Engineer: The target is an ABM domain-containing protein from the archaeon Candidatus Heimdallarchaeota LC_3, and the stretch in hand may be just one domain of it. The binder is a nanobody, a single antibody domain that reaches its target through loops called CDRs. Both chains are numbered straight along the sequences given here.

Target sequence: MVHITISYSVEDYDKWNSTFNFHSETRKKAGCLSATVYVNPDDRNSLNILFEWDSKENFNKFLSNPELKEGMAKSGLTSQPTIKFWDLHKE

Starting nanobody: QVKLEESGGGLVQAGGSLRLSCAASERIFRIFNMAWFRQAPGAEREFVAVIRARDGSTYYADSVKGRFTISRDNAKVTVYLQMNNLKREDTAVYFCAVKLFSIDYENPDFVQYWGQGTQVTVSS

Here is the predicted structure of the unmutated complex.
């Protein structure tokens, strides 16, 4: 299991959210275990999405998926997504 | 629909120079990293160079470092590839590319949009 954040901005949150939710089952079938959407409190069009994926390999495969390319074209991106990989820190 | 318009390819003698151009829409040019890839006959597409939209920083494949320069002109909304000291091994179709994500610069599977390609032929 891997923890991933993807951060970017969009033209219209509601339009983005509809597209994001529409692809929920596609992500799940590809290996997405959870998705948590955060918005900047001063600009809800600025997003940070926390994902859990079953593997880095399945996440990378999903990034090259043609449906993702189509969905991103319809999402109204205003910045390039930034991807970061994380380990869970335990005390 | 994203359209990438490449130009500047052609026939050149070894040791010569060419400059490729790629025109894109203002939105694409402002937001995304733009790259050049190339494909020789019978080969897979290989990474050549990338320029980042945010800060103009560049990254090159080892095979072209010191000979090729990627640059951008904000007024013309165009990315260039200046190719100097060309070699026979540089013969390929060169593709302008838009990178959706800023990971794995060299992986063609992470290219969102491809141009139509422009042929570069280096004669000995």
């Amino acid at each position: 299991m891997v923890h991933i954040t993807i951060s970017y901005s969009v033209e219209d949150y509601d339009k983005w959210n509809s597209t994001f939710n529409f692809h929920s089952e596609t992500r799940k079938k590809a290996g997405c275990l959870s998705a948590t959407v955060y918005v900047n409190p001063d600009d809800r069009n600025s997003l940070n999405i926390l994902f859990e994926w079953d593997s880095k390999e399945n996440f990378n495969k999903f990034l090259s998926n043609p449906e993702l390319k189509e969905g991103m074209a319809k999402s109204g991106l205003t910045s390039q997504p930034t991807i970061k990989f994380w380990d869970l820190h335990k005390e | 629909q994203v359209k990438l318009e490449e130009s500047g390819g052609g026939l050149v003698q070894a040791g010569g120079s060419l400059r490729l151009s790629c025109a894109a829409s203002e939105r694409i040019f402002r937001i995304f990293n733009m790259a050049w890839f190339r494909q020789a006959p019978g080969a897979e597409r290989e990474f050549v160079a990338v320029i980042r939209a945010r800060d103009g920083s560049t990254y090159y494949a080892d095979s072209v470092k010191g000979r090729f320069t990627i640059s951008r002109d904000n007024a013309k909304v165009t990315v260039y590839l200046q190719m100097n000291n060309l070699k026979r091994e540089d013969t390929a179709v060169y593709f302008c590319a838009v990178k959706l994500f800023s990971i794995d610069y060299e992986n063609p599977d992470f290219v969102q949009y491809w141009g139509q390609g422009t042929q570069v032929t280096v004669s000995s």

Where on the target does the nanobody sit?

Analyst: On a patch built from three kinds of structure. Helices supply N60, L63, S64, L68, K69, M72 and A73; strands supply I6, I83 and F85; loops supply E11 and the run from G76 to P81. So there is a greasy centre, around L63, L68, M72, I83 and F85, with a polar rim that includes K69 and Q80. The binder's CDR3 covers the centre and K69, while its CDR1 lies along the loop from L77 to Q80. Everything here, structures and effects alike, is computed by a structural model: likely, but not verified by any measurement.

Engineer: Start with I103D, in CDR3. In the starting design, which is the current lead, binder I103 rests against target L63 and I83. Is the mutation favourable or unfavourable for binding?

Analyst: Neither; it is predicted to be about neutral, so the current lead stays as it is. D103 has no steady contact with the target, and the whole pose shifts. Binder I31 and F101 pick up target L77, and F101 also reaches Q80, while F32, K99 and L100 lose their contacts with Q80. A charged side chain suits a greasy patch poorly, so the new contacts elsewhere may be what offsets the loss.

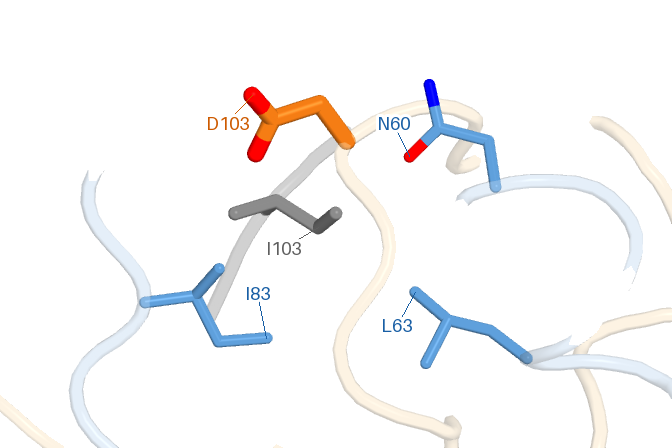
Close-up of I103D, with the old side chain in gray, the new one in orange and target residues N60, L63 and I83 in blue. These views use one predicted model apiece and draw its polar contacts as dashes; the text counts only contacts that most of the models share.

Engineer: Next, L100V, also in CDR3. Binder L100 touches target M72 with its side chain and hydrogen-bonds to Q80 through its backbone. Before I put L100V on the order sheet, tell me: does it hurt binding?

Analyst: No, it is essentially neutral by prediction, and it is not carried forward. V100 keeps the backbone bond to target Q80 but swaps M72 for P81. Elsewhere, binder R27 forms a salt bridge with target E11 and Y113 bonds to the backbone of A73, while N33 and K99 lose their bonds to Q80 and I103 loses I83. Valine is smaller but still greasy, which may be why the change is tolerated here.

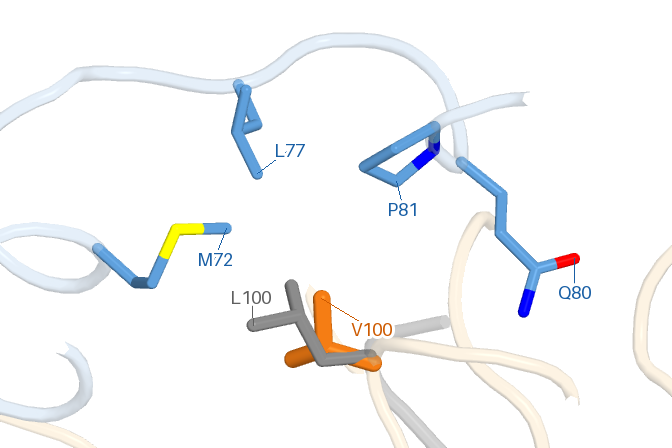
Close-up of L100V, with target residues M72, L77, Q80 and P81.

Engineer: Now F101L. Binder F101 sits in the middle of CDR3 and lies against target L63, L68, P81 and I83. Does the mutation leave binding intact?

Analyst: No, it is predicted to impair binding, so the current lead keeps F101. The model gives no trustworthy placement for this variant, so there are no new contacts to read. One inference is that leucine, smaller and not aromatic, fills the greasy centre less well.

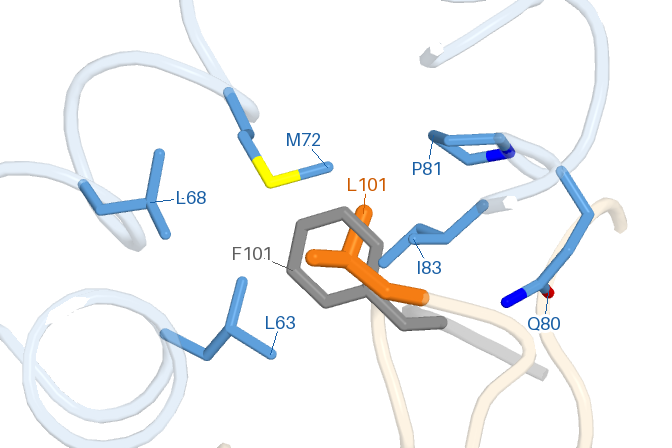
Close-up of F101L, with target residues L63, L68, M72, Q80, P81 and I83.

Engineer: Same position, F101W, replacing the same four contacts. True or false: with this mutation, the binder no longer binds the target as well as the current lead.

Analyst: False; it is predicted to bind far better, and F101W becomes part of the current lead. W101 touches target L63, M72, P81 and I83, and its side chain also hydrogen-bonds to the backbone of L63. Binder F110 gains S64, though F32 and K99 lose their contacts with Q80. Tryptophan probably suits this spot because it is large and aromatic, yet can also form a hydrogen bond.

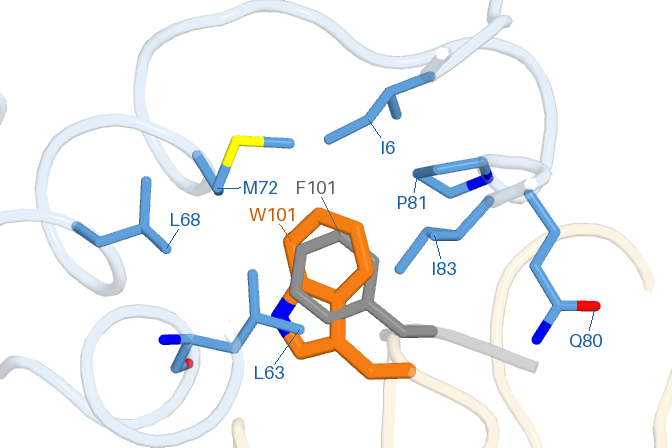
Close-up of F101W, with target residues I6, L63, L68, M72, Q80, P81 and I83.

Engineer: Further along CDR3, F110P. In the current lead, binder F110 lies against target L63 and S64. Is it an upgrade?

Analyst: No, a downgrade, and a large one in the predictions; F110 stays. P110 has no steady contact and the pose shifts. Binder L100 loses both M72 and its backbone bond to Q80, and D109 loses its backbone bond to K69. New contacts from F32 and K99 to Q80, and from S102 to P81, evidently don't make up for that. Proline is smaller and also stiffens the backbone, and either could explain the disruption.

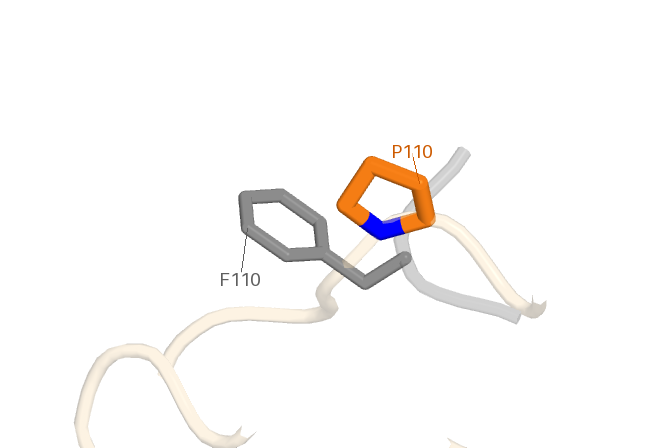
Close-up of F110P, with the old binder laid onto the new pose and no target residue near enough to be drawn.

Engineer: Then V111E, next door. Binder V111 contributes a backbone hydrogen bond to target K69. Favourable or unfavourable?

Analyst: Unfavourable: binding is predicted to be worse, and V111 is kept. The backbone bond is gone, and E111 makes only a marginal contact with target K69. Binder N33 now rests against Q80, but F110 loses S64. Opposite charges should attract, yet the model shows no salt bridge here, so the lost backbone bond is the likelier clue.

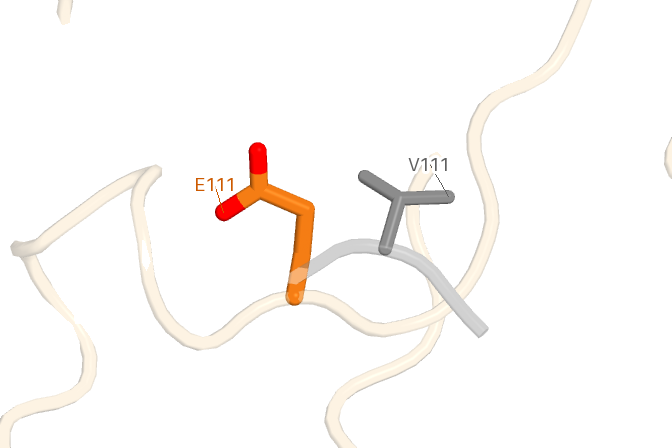
Close-up of V111E, with no target residue near enough to be drawn.

Engineer: Over to CDR1 for N33D. Binder N33 hydrogen-bonds to target Q80. Before this one goes on the order sheet, does it hurt binding?

Analyst: No, it actually helps, according to the prediction, and N33D joins F101W in the current lead. D33 still bonds to target Q80, now through its backbone. Around it, binder K99 regains its backbone bond to Q80, and S102 touches Q80 and bonds to the backbone of P81. The gain may come from these neighbours, since D33 itself makes no extra contact.

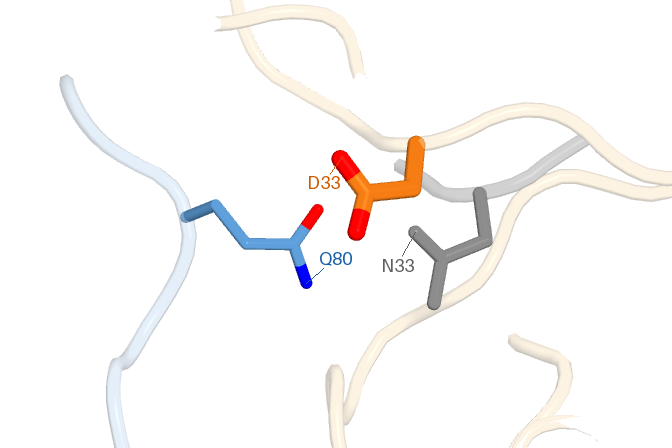
Close-up of N33D, with target residue Q80.

Engineer: Two at once: L100V/D109S, both in CDR3. In the current lead, binder L100 touches target K69 and M72 and has its backbone bond to Q80; D109 touches S64 and has a backbone bond to K69. Does the pair leave binding intact?

Analyst: No, it impairs binding severely in the predictions, and neither mutation is kept. V100 holds the bond to target Q80 and touches P81, but loses K69 and M72. S109 keeps its backbone bond to K69 and loses S64. Binder I103 gains L63, while S102 lets go of Q80. D109S also removes a negative charge close to K69, which may matter. L100V alone looked neutral, but in an earlier design, so the blame can't be assigned.

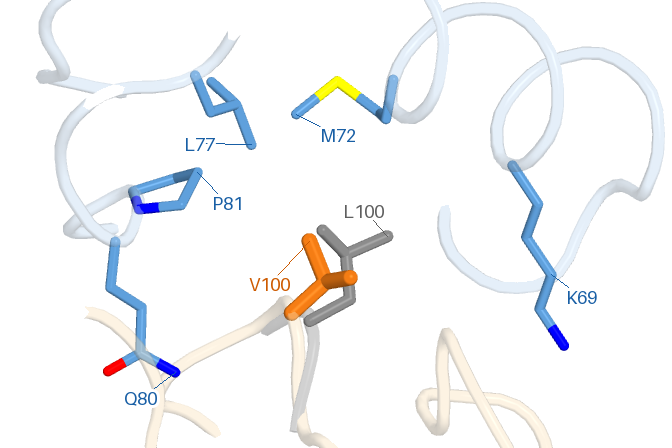
Close-up of L100V from the L100V/D109S variant, with target residues K69, M72, L77, Q80 and P81.

Engineer: I31Y, in CDR1. Binder I31 sits against target T78 and S79. True or false: the binder no longer binds as well as the current lead.

Analyst: True, it is predicted to bind far less well, so I31 remains. Y31 makes only faint contact with target T78, S79 and Q80. Binder F32 moves onto T78 and S79, and I103 gains L63, but R27 loses its bond to the backbone of L77, and K99 and L100 lose theirs to Q80. The bulkier tyrosine may not fit without disturbing its neighbours.

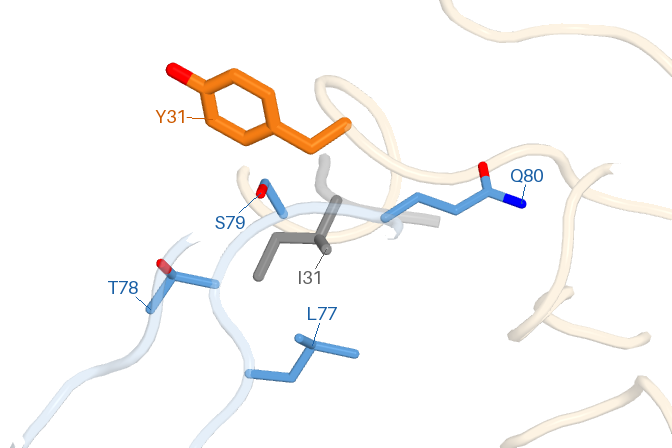
Close-up of I31Y, with target residues L77, T78, S79 and Q80.

Engineer: Another pair, F32I/V111E. Binder F32 covers target L77, and V111 has its backbone bond to K69. Is it an upgrade?

Analyst: No, a downgrade, with binding predicted to be far worse; both original residues stay. The model can't place either new side chain reliably, so the contacts explain nothing. V111E was already unfavourable alone in an earlier design, but that doesn't show how much F32I adds.

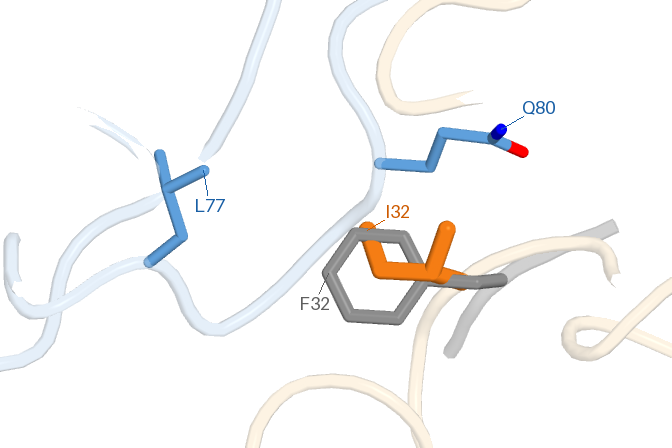
Close-up of F32I from the F32I/V111E variant, with target residues L77 and Q80.

Engineer: L100R/W101A. Binder L100 touches target K69 and M72 and bonds to Q80 through its backbone. W101 touches L63, L68, M72, P81 and I83 and bonds to the backbone of L63. Favourable or unfavourable?

Analyst: Unfavourable, by a wide margin in the predictions, and neither is carried forward. Again there is no reliable placement to examine. The pair swaps a large aromatic for a tiny side chain and puts a positive charge near target K69, which is also positive. Either could hurt, and this variant can't separate them.

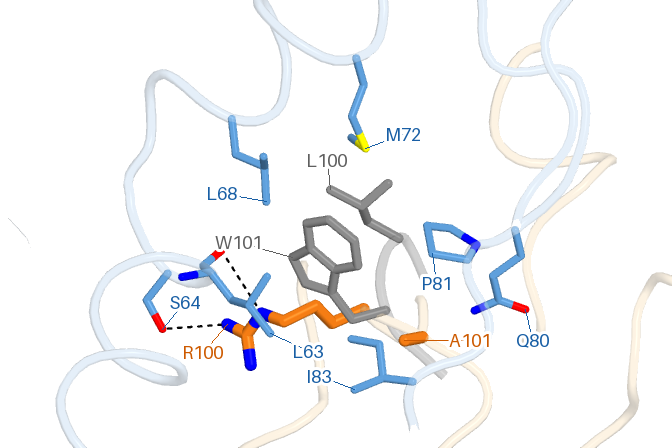
Close-up of L100R/W101A, with target residues L63, S64, L68, M72, Q80, P81 and I83.

Engineer: R27F/I103L, one mutation in each loop. Binder R27 hydrogen-bonds to the backbone of target L77, and I103 touches I83 and F85. Does the pair hurt binding?

Analyst: Yes, binding is predicted to suffer, and the current lead is unchanged. F27 touches target T78 but no longer bonds to L77, while L103 keeps both of its contacts. Binder I31 gains Q80, S102 loses it, and F110 loses N60. The missing arginine bond is a plausible cause, though the two mutations were never tested apart.

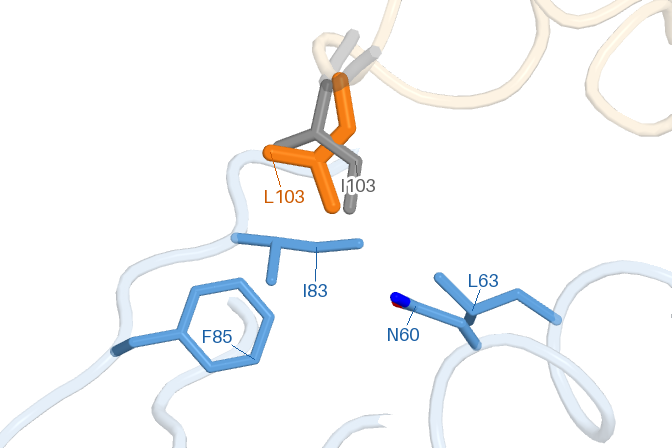
Close-up of I103L from the R27F/I103L variant, with target residues N60, L63, I83 and F85.

Engineer: F110L. Binder F110 now lies against target N60 and L63. Does the mutation leave binding intact?

Analyst: No, the prediction is weaker binding, so F110 stays. L110 keeps target L63 and trades N60 for S64. Binder L100 swaps K69 for P81, I103 gains L63, S102 loses Q80, and D33 still bonds to Q80, though not through its backbone. Leucine is greasy but lacks the aromatic ring, which may be what this position misses.

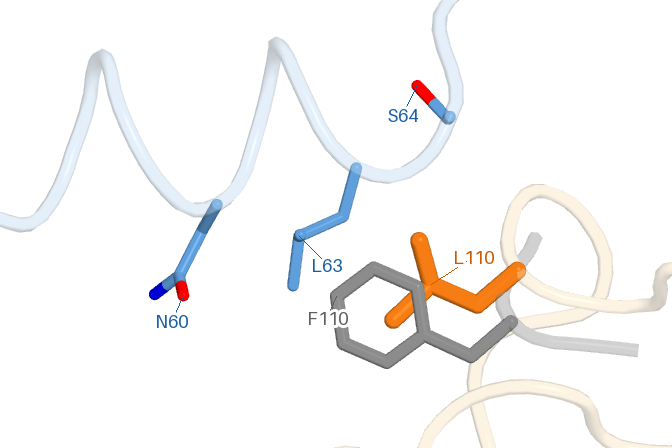
Close-up of F110L, with target residues N60, L63 and S64.

Engineer: L100Y. Binder L100 still has target K69, M72 and the backbone bond to Q80. True or false: binding falls below the current lead.

Analyst: True, it is predicted to bind less well, and L100 is retained. Y100 keeps target M72 and the bond to Q80, and exchanges K69 for L77. Binder I103 gains L63, but K99 loses its backbone bond to Q80, D33 no longer bonds to Q80 through its backbone, and S102 loses Q80 altogether. The larger ring may be unsettling the contacts around Q80.

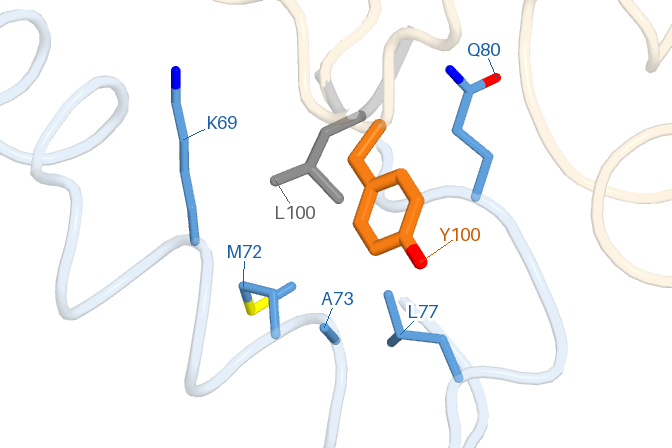
Close-up of L100Y, with target residues K69, M72, A73, L77 and Q80.

Engineer: S102T/F110Y, both in CDR3. Binder S102 touches target Q80 and bonds to the backbone of P81; F110 touches N60 and L63. Is the pair an upgrade?

Analyst: Yes, an upgrade: binding is predicted to be better, and both mutations enter the current lead. T102 still touches target Q80 but gives up the bond to P81. Y110 keeps L63 and hydrogen-bonds to the backbone of N60 through its side chain, and binder I103 gains L63. Tyrosine keeps the ring and adds a polar group, a likely help, but the pair doesn't show which mutation matters more.

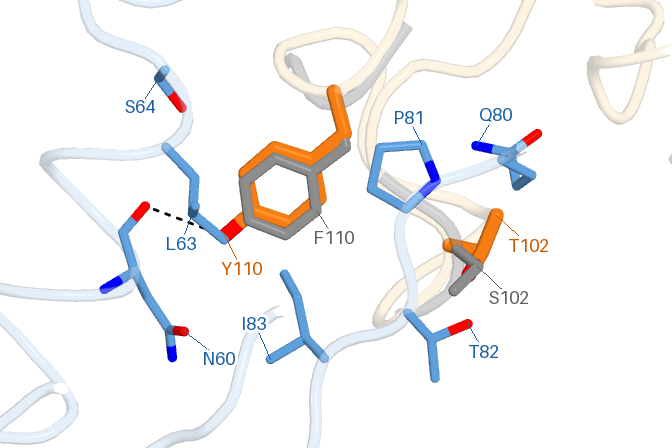
Close-up of S102T/F110Y, with target residues N60, L63, S64, Q80, P81, T82 and I83.

Engineer: F32E, in CDR1. Binder F32 covers target L77. Favourable or unfavourable?

Analyst: Unfavourable; binding is predicted to be far worse, and F32 stays. E32 only grazes target L77 and Q80. Binder I31 picks up L77, but K99 loses its backbone bond to Q80, D33 keeps only a bond that isn't through its backbone, and I103 loses F85. A charged side chain is a poor partner for greasy L77.

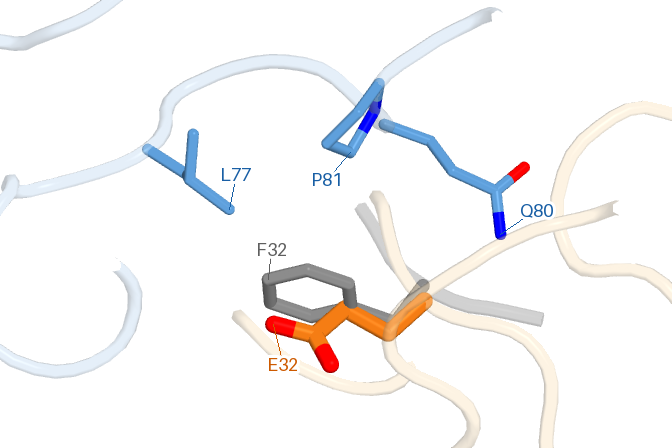
Close-up of F32E, with target residues L77, Q80 and P81.

Engineer: And D33L, where binder D33 has its backbone bond to target Q80. Does it hurt binding?

Analyst: Yes, binding suffers badly in the predictions, and D33 is kept. L33 holds the backbone bond and even adds side-chain contact with target Q80, so its own contacts don't explain the result. The losses are elsewhere: binder R27 lets go of L77, I103 of L63, and D109 of K69. Losing the negative charge may contribute.

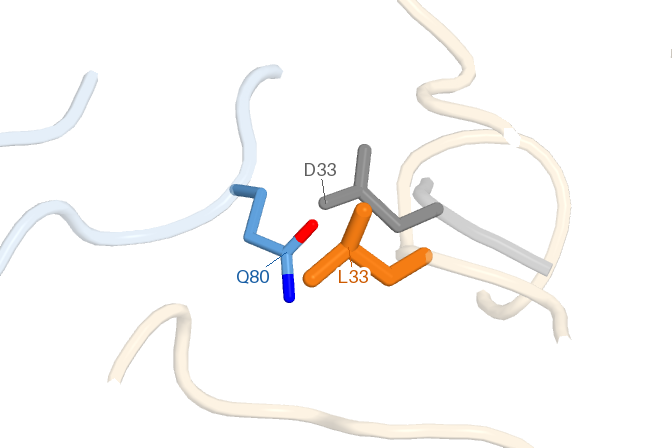
Close-up of D33L, with target residue Q80.

Engineer: So which design comes out on top?

Analyst: The one carrying N33D, F101W, S102T and F110Y, which is predicted to bind far better than the starting nanobody.

Final design: QVKLEESGGGLVQAGGSLRLSCAASERIFRIFDMAWFRQAPGAEREFVAVIRARDGSTYYADSVKGRFTISRDNAKVTVYLQMNNLKREDTAVYFCAVKLWTIDYENPDYVQYWGQGTQVTVSS

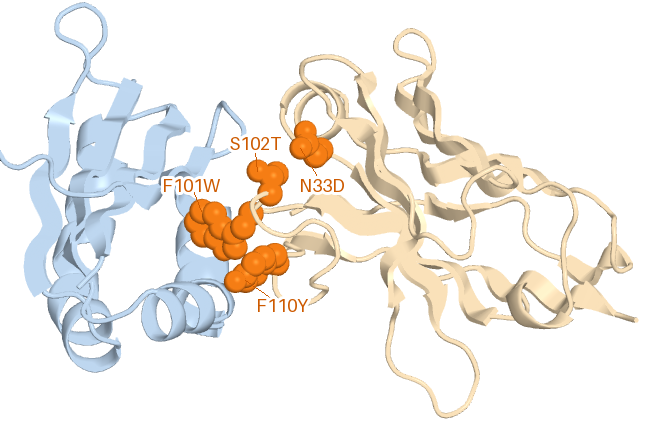
The whole final complex, with the target in pale blue, the binder in pale orange and the side chains that differ from the start as orange spheres.

Engineer: What does this target want from a binder?

Analyst: The predictions favor a large aromatic at binder position 101, over the greasy centre around target L63, M72, P81 and I83. Tryptophan beats phenylalanine, and leucine falls below both. Position 110, beside target N60 and L63, also favors an aromatic ring: leucine and proline both lose ground, and tyrosine does well, though it was only tried together with S102T.

Position 100 is best left as leucine. Valine was neutral alone in the starting design, tyrosine was worse, and arginine appeared only in a poor pair. In CDR1, keep phenylalanine at 32 over target L77, isoleucine at 31 by T78 and S79, and aspartate at 33 near Q80, where leucine does badly. Keep valine at 111, because glutamate there costs the backbone bond to K69.

Some advice is softer. Arginine at 27 and aspartate at 109 look worth keeping, but each was changed only as part of a pair. Position 103 touches greasy residues, yet aspartate there was neutral in the starting design, so its importance is unsettled. Above all, avoid shrinking the aromatic at 101, putting a charge over L77, or disturbing the backbone bonds to Q80 and K69 without a clear gain in return.